Scientist: An arginine stands among the lysines of a helical site on our target, a DUF1877 family protein from Bacillales. The binder is a nanobody, and both chains are numbered sequentially.

Target: MGHDISSYNEMGQEIGYIRFTKGDMLAPLFYDLFDANEYYAGVSGTGEVATLPLIQIKKALAAYSKLQAKDFGNKGNQEFLLWQREEMAKFINSCLQTARKEGAVNVFFG

Starting nanobody: QVQLQESGGGLVQAGGSLRLSCAASGRIDDFDAMGWYRQAPGKERELVATILVLGDTVYADSVRGRFTIARDNAKNTVYLQMNSLNPEDTAVYYCNAVDYDARYDTPYDYWGQGTQVTVSS

Predicted starting complex, target first:
Amino acid sequence: MGHDISSYNEMGQEIGYIRFTKGDMLAPLFYDLFDANEYYAGVSGTGEVATLPLIQIKKALAAYSKLQAKDFGNKGNQEFLLWQREEMAKFINSCLQTARKEGAVNVFFG
Amino acid sequence: QVQLQESGGGLVQAGGSLRLSCAASGRIDDFDAMGWYRQAPGKERELVATILVLGDTVYADSVRGRFTIARDNAKNTVYLQMNSLNPEDTAVYYCNAVDYDARYDTPYDYWGQGTQVTVSS
């Protein structure tokens, strides 16, 4: 099992998805970006849904925008790390687009 | 108050290229992100490309490999180079800048007025 994190608009349509495998050190970083550590359960999320308002999504973007390469880990496969960075950015940007329209997004931390 | 001004739009034949510019009235290295969105008639506004303050870029799948976003901090300008244009790229293109001021817990979300891009067959 790992972290399966999905975001949804107010109609319940999935607007984003990201996965971290069990033991992935980037998972705690991702929860920190959203100030969502109460939904972190170690090898997975708690299985709960958080409603994240627009301001919280903008805070996550601000935190993400200031991350440097070292914050993603300088060891290991560079192509995988670049892909993970892009996936995190895509998730945040899809949340931002939805929250601009609807005021918030719902995020399942599985 | 930041002002964003787009330029470089126009009419171009399919296969052609255009470069859009977005000039900001303030320093662009103070924003968390700047980018381009587009809206075609009858469609929702969609992300085209964004560039983050430390240089990471994100592209919509429909433009990846054809469009390139870049910024020039000295000129306070963000560019969108659009190559291999096709009629589906026809839209009004909007510049956007996003920032969050932690001192006042205040999000900023700035938009330009838009520039029309029309791609003919």
């Amino acid at each position: 099992m790992g972290h399966d994190i999905s975001s949804y608009n107010e109609m319940g349509q999935e607007i984003g998805y990201i996965r971290f495998t069990k033991g992935d050190m980037l998972a705690p970083l991702f929860y920190d970006l959203f100030d969502a550590n109460e939904y972190y359960a170690g090898v997975s999320g708690t299985g709960e849904v958080a409603t994240l308002p627009l301001i919280q999504i903008k805070k996550a973007l601000a935190a993400y925008s200031k991350l440097q390469a070292k914050d993603f880990g300088n060891k290991g496969n560079q192509e995988f790390l670049l892909w993970q960075r892009e996936e995190m950015a895509k998730f945040i940007n899809s949340c931002l687009q939805t929250a601009r329209k609807e005021g918030a997004v719902n995020v399942f931390f599985g | 108050q930041v002002q964003l001004q787009e330029s470089g739009g126009g009419l171009v034949q399919a296969g052609g290229s255009l470069r859009l510019s977005c000039a900001a009235s303030g320093r662009i290295d103070d924003f968390d992100a700047m980018g381009w969105y587009r809206q075609a008639p009858g469609k929702e506004r969609e992300l085209v490309a964004t560039i983050l303050v430390l240089g990471d870029t994100v592209y919509a799948d429909s433009v990846r490999g054809r469009f390139t976003i870049a910024r020039d901090n000295a000129k306070n300008t963000v560019y969108l180079q659009m190559n291999s244009l096709n009629p589906e790229d026809t839209a009004v293109y909007y510049c956007n800048a996003v920032d969050y001021d932690a001192r006042y817990d205040t999000p900023y979300d700035y938009w330009g007025q838009g520039t029309q891009v029309t791609v003919s067959s």

Colleague: That arginine is target R100, and the nanobody meets it with Y37, N96, D109 and W111. Structures and outcomes here come from computation, not measurement. Each round is compared with the incumbent, the best design so far.

Scientist: What does L52W do in the nanobody's CDR2?

Colleague: It is predicted to bind much more weakly. L52 rests against target Y64 and S65, and the variant has no reliable pose. Tryptophan is probably too bulky there.

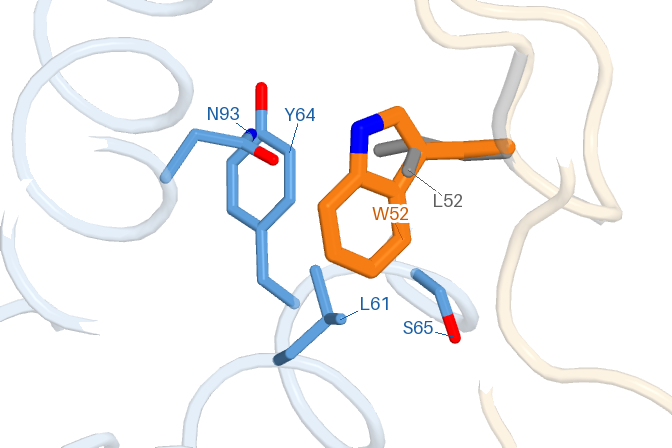
L52W laid onto the earlier pose near target L61, Y64 and S65, with the old side chain gray, the new one orange and target residues blue. Each close-up shows one of several predicted models, with close polar atoms joined by dashes; the text counts only contacts that most of the models share.

Scientist: And D109G, in CDR3?

Colleague: Predicted binding is far weaker. D109 forms salt bridges with target K58 and R100. Glycine offers neither charge nor reach, which may explain why no convincing complex emerges.

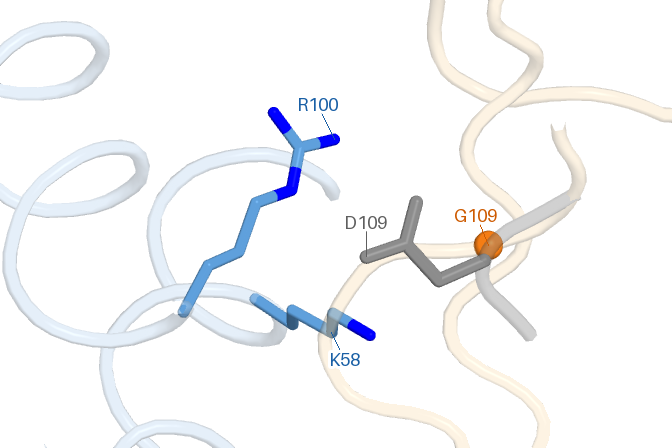
D109G laid onto the earlier pose, with target K58 and R100.

Scientist: What about L54F in CDR2 with N96L in CDR3?

Colleague: The pair is predicted to bind much more weakly. L54 lies against target K66, and N96 hydrogen-bonds to target R100, which leucine's side chain cannot do. The pose becomes uncertain, and either mutation could be responsible.

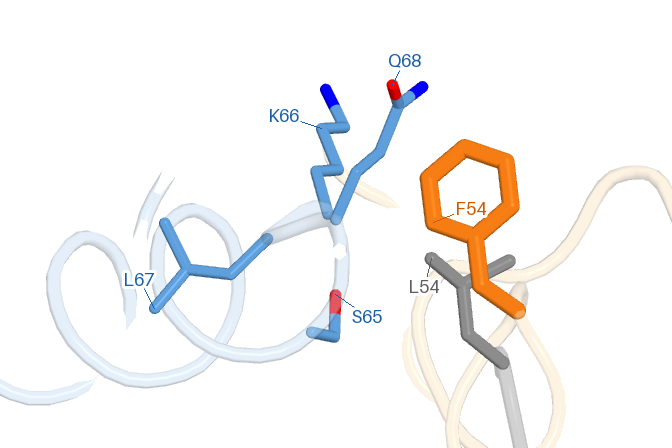
L54F beside target S65, K66, L67 and Q68.

Scientist: D32T in CDR1, together with P107Q in CDR3?

Colleague: Far weaker binding is expected. D32 touches target A62 and pairs with K66, while P107 sits against target I55 and K58. A charge and a rigid ring disappear together, so the unsettled pose can't be traced to one.

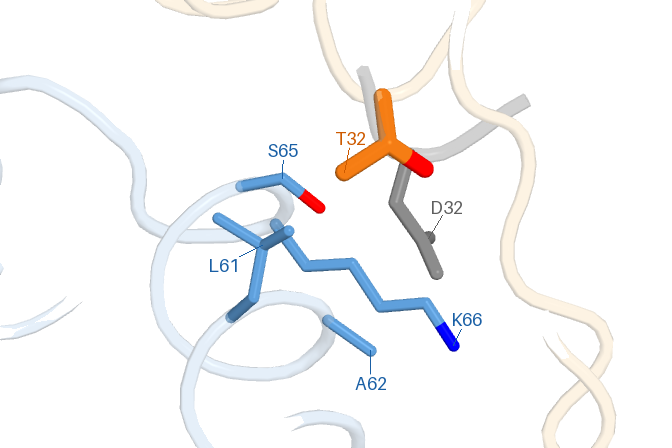
D32T near target L61, A62, S65 and K66.

Scientist: How do V98A and Y100I fare in CDR3?

Colleague: They are predicted to weaken binding greatly, leaving no dependable pose. V98 covers target L61, and Y100 spans target I55, K59 and A62. Both replacements are smaller, so lost packing is plausible.

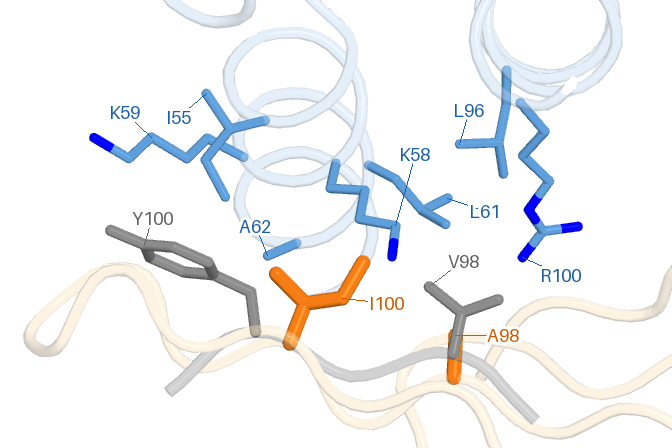
V98A and Y100I with target I55, K59, L61 and A62.

Scientist: Staying in that loop, D105Y?

Colleague: This variant is predicted to bind much more weakly. D105 makes a salt bridge with target K59. A neutral, bulky ring can't reproduce that pairing, perhaps why the model can't place the nanobody securely.

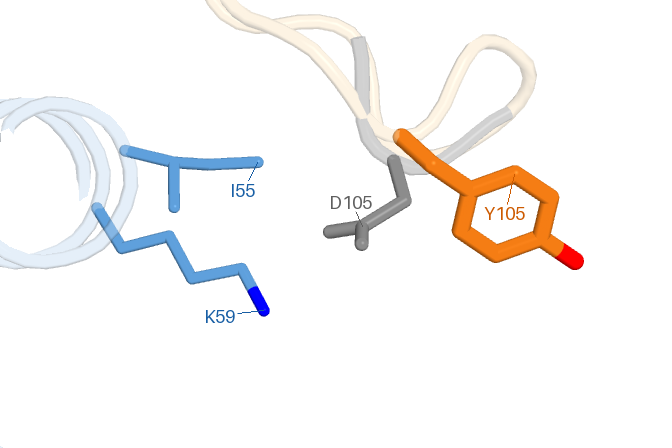
D105Y beside target I55 and K59.

Scientist: What happens with D32G and L52V?

Colleague: The design is predicted to bind much more tightly, and becomes the incumbent. G32 gives up the salt bridge and only grazes target S65 and K66, while V52 still meets target Y64 and S65. Nanobody A33 now packs against target L61 and hydrogen-bonds through its backbone to S65, and framework L47 reaches target Q97. V53 and L54 lose their packing on target S65 and K66, respectively. Smaller residues may let the loops reseat, but this round can't divide the credit.

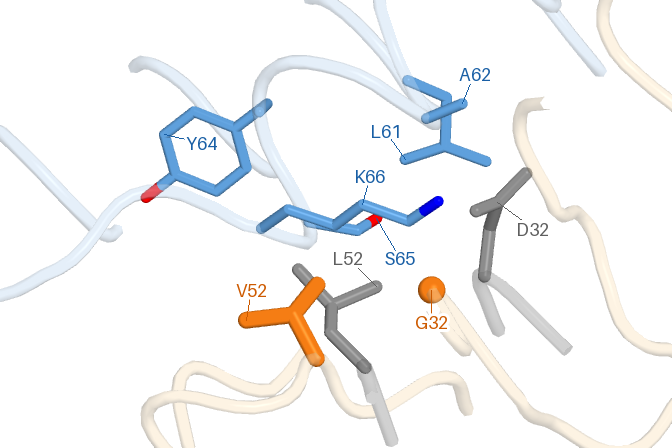
D32G and L52V with target L61, A62, Y64, S65 and K66.

Scientist: From there, D30N in CDR1 and D56E in CDR2?

Colleague: Together they are predicted to bind more weakly. In the incumbent, D30 pairs with target K66, whereas N30 finds no lasting partner. E56 keeps the salt bridge to target R85 but loses aspartate's hydrogen bond to target Y64, perhaps through its extra length. The backbone bonds from nanobody A33 and V53 to target S65 also go. Neither mutation can be singled out.

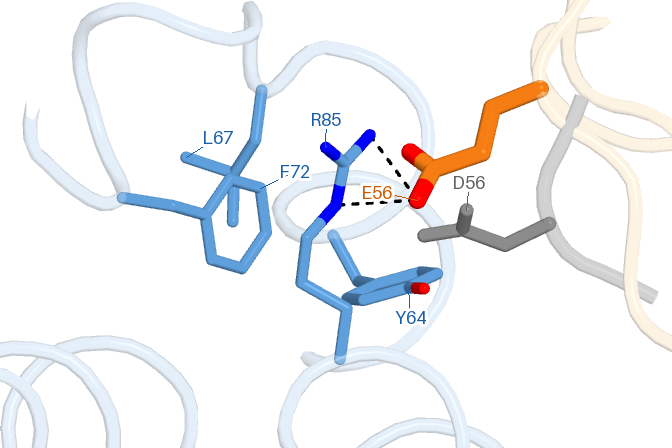
D56E near target Y64, F72 and R85.

Scientist: G32I with A33D, both in CDR1?

Colleague: Predicted binding weakens sharply, with no trustworthy pose. Isoleucine may crowd target S65 and K66, and aspartate puts a charge where A33 meets hydrophobic target L61. Either could be costly.

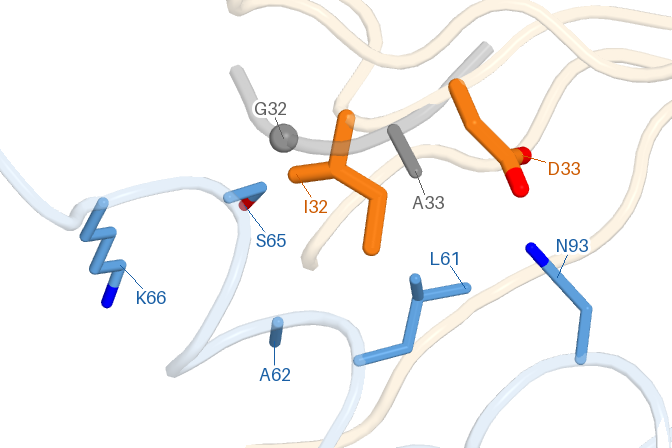
G32I and A33D with target L61, A62, S65 and K66.

Scientist: What about Y100G?

Colleague: It is predicted to bind far more weakly. The incumbent's Y100 leans on target K59, and its backbone hydrogen-bonds to target K66. Glycine removes the ring and may loosen the loop, and no clear pose remains.

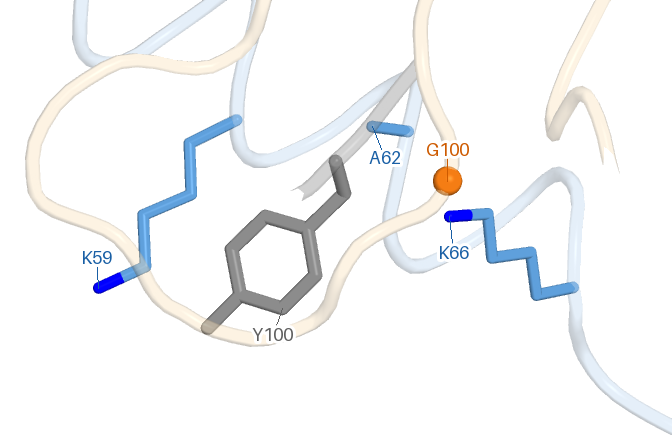
Y100G laid onto the earlier pose, with target K59, A62 and K66.

Scientist: And Y100N with V58I in CDR2?

Colleague: Much weaker binding is predicted, again without a settled pose. V58 nestles against target A89 and K90, where isoleucine adds bulk. Losing the tyrosine ring fits the other results at nanobody position 100, though V58I may contribute.

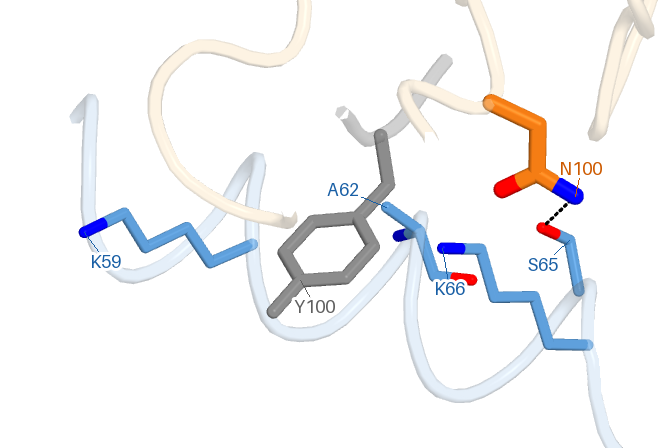
Y100N near target K59, A62, S65 and K66.

Scientist: How about A33T and V52I?

Colleague: Predicted binding is essentially unchanged, so the incumbent stays. T33 still touches target L61, and I52 still meets target Y64 and S65. The backbone bonds to S65 vanish, as does nanobody L54's contact with target F72. The contacts don't explain why that costs so little.

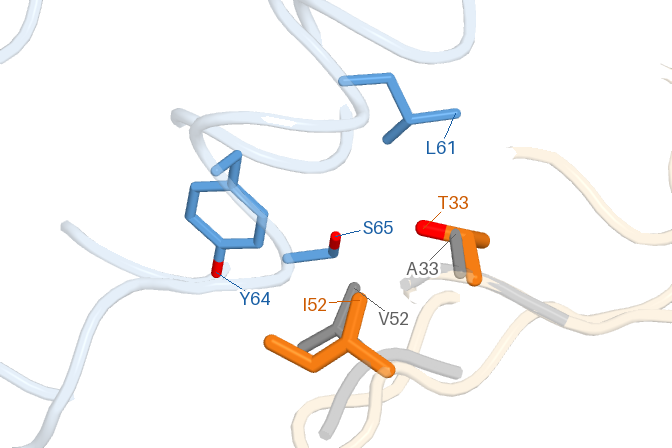
A33T and V52I with target L61, Y64 and S65.

Scientist: What if V52L restores the original leucine?

Colleague: That is predicted to bind much more weakly, so valine matters in this background. Leucine touches the same target residues, Y64 and S65, but the backbone bond to S65 shifts from nanobody A33 to G32. L54 leaves target F72, and D56 stops packing against target R85. Valine and isoleucine both branch next to the backbone, a shape that may seat CDR2 better than leucine or tryptophan.

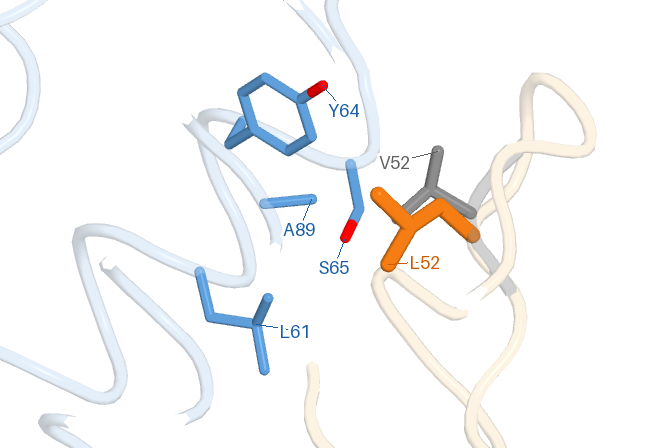
V52L beside target L61, Y64, S65 and A89.

Scientist: And D56W?

Colleague: The prediction is for far weaker binding. Tryptophan lies against target A69 and R85, but forfeits the salt bridge to R85 and the hydrogen bond to target Y64. The backbone bonds to target S65 go too. Added surface apparently can't replace a short, well-placed carboxylate.

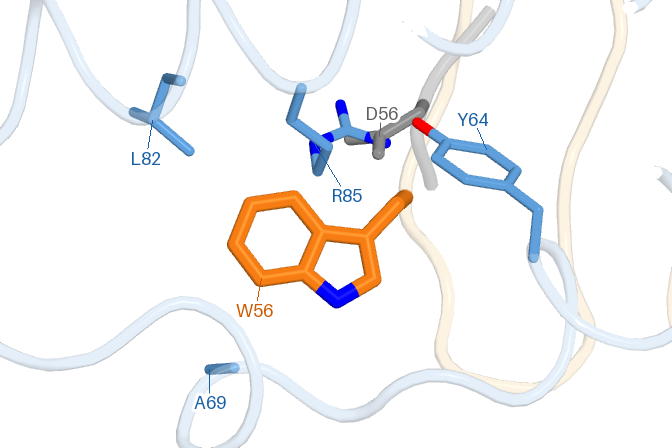
D56W with target Y64, A69, L82 and R85.

Scientist: What does N96D do?

Colleague: It is predicted to bind much more weakly, although a salt bridge replaces the hydrogen bond to target R100. Nanobody A33 and V53 lose their backbone bonds to target S65, and framework R64 loses its salt bridge to target E86. With nanobody D109 already serving R100, another acid may shift the pose unfavorably.

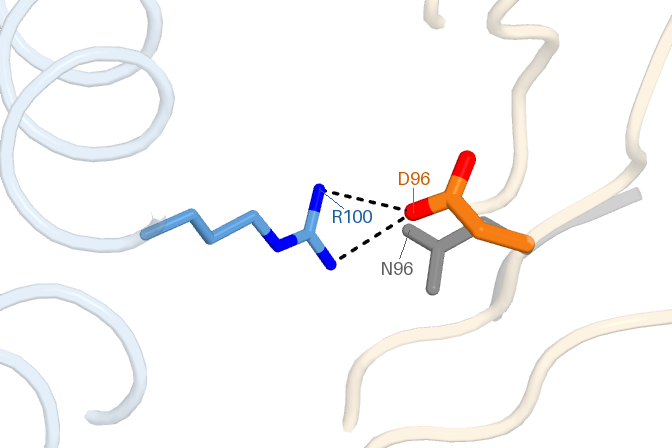
N96D beside target R100.

Scientist: G32Q combined with D109S?

Colleague: Binding is expected to be far weaker, and the pose is unresolved. Serine can't make D109's salt bridges to target K58 and R100, and glutamine adds bulk near target S65. The result echoes D109G but doesn't separate the mutations.

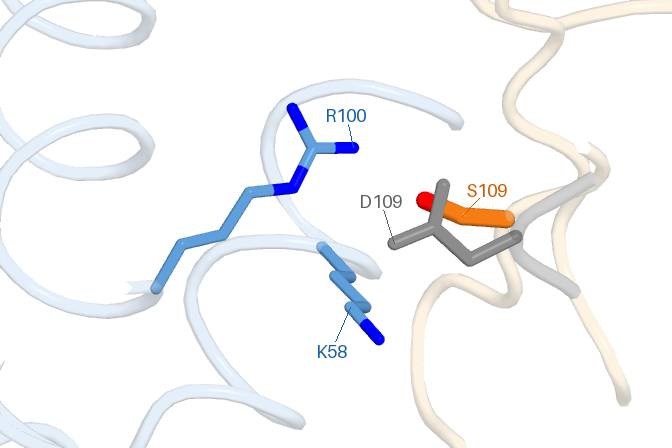
D109S laid onto the earlier pose, with target K58 and R100.

Scientist: What about D30Y?

Colleague: It is predicted to bind more tightly and becomes the incumbent. The salt bridge to target K66 gives way to a backbone hydrogen bond, and nanobody V53 now presses against target S65 and K66. Nanobody R27 also nears K66, an unfavorable meeting of positive charges. The loops may fit better overall, though the contacts show no clear role for the ring.

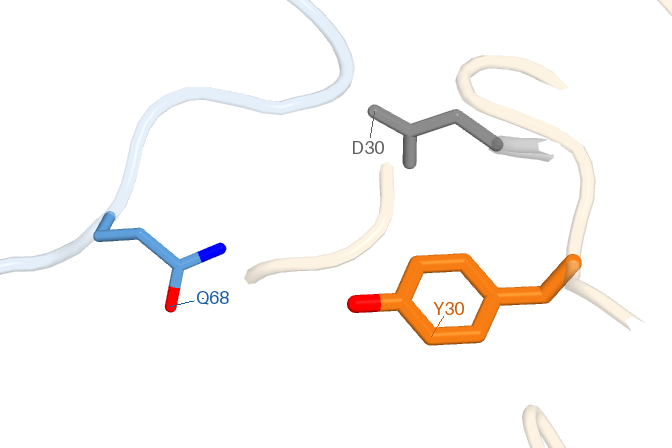
D30Y near target Q68, with the old binder laid onto the new pose.

Scientist: And G32N on that design?

Colleague: Predicted binding is much weaker. Asparagine gains contact with target A62 and a hydrogen bond to S65, but nanobody Y30 and A33 lose their backbone bonds to target K66 and S65. A side chain here probably obstructs the loop's approach, consistent with the other replacements for glycine.

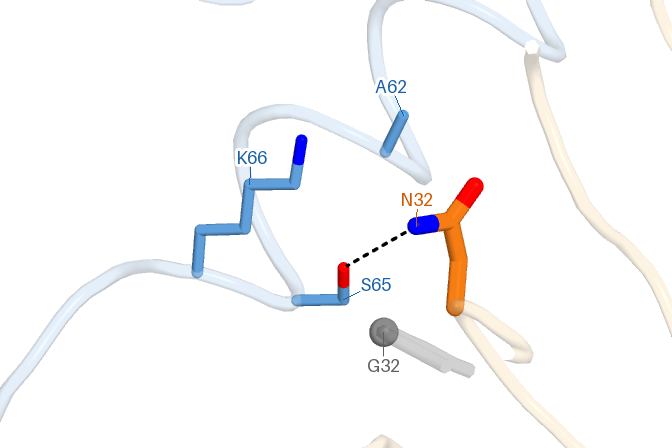
G32N with target A62, S65 and K66.

Scientist: How does N96Y compare?

Colleague: It is predicted to bind more weakly. Tyrosine loses the hydrogen bond to target R100 and merely brushes it and target N93. The backbone bonds from nanobody Y30 and A33 disappear as well. Taken with leucine and aspartate, this suggests a preference for a small, neutral, polar residue.

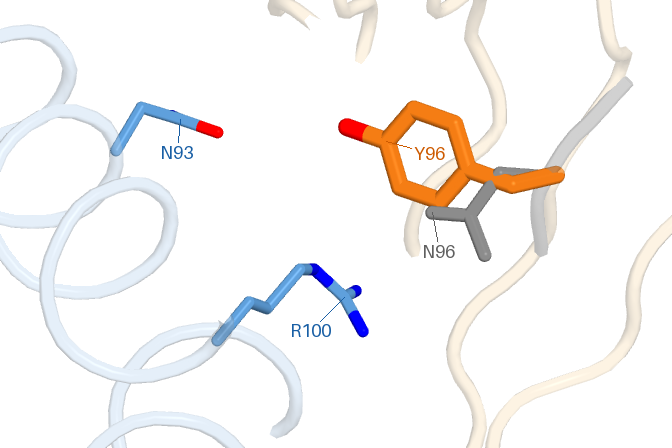
N96Y beside target N93 and R100.

Scientist: Which design comes out best overall?

Colleague: The one carrying D30Y, D32G and L52V. It is predicted to bind much more tightly than the start, with moderate confidence in its interface.

Final nanobody: QVQLQESGGGLVQAGGSLRLSCAASGRIDYFGAMGWYRQAPGKERELVATIVVLGDTVYADSVRGRFTIARDNAKNTVYLQMNSLNPEDTAVYYCNAVDYDARYDTPYDYWGQGTQVTVSS

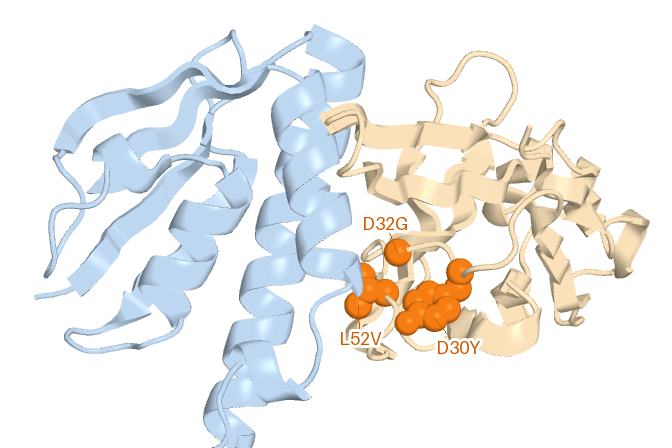
The final complex, with the target pale blue, the binder pale orange and side chains that differ from the start as orange spheres.

Scientist: So what does this target want from a binder?

Colleague: The predictions favor acids at particular spots: nanobody D109 facing target K58 and R100, D105 facing target K59, and D56 facing target R85 and Y64. They also favor nanobody Y100's ring against target K59, and neutral N96 beside target R100. Nanobody A33 and V98 cover target L61, and P107 meets target I55, though these were only changed in pairs.

Around target Y64, S65 and K66, close fit seems to matter more than charge. There the predictions favor glycine at nanobody position 32, a compact branched residue such as valine at 52, and tyrosine over aspartate at 30. They argue against bulk at nanobody positions 32, 52 and 56, against shrinking Y100, and against assuming that an extra salt bridge will help.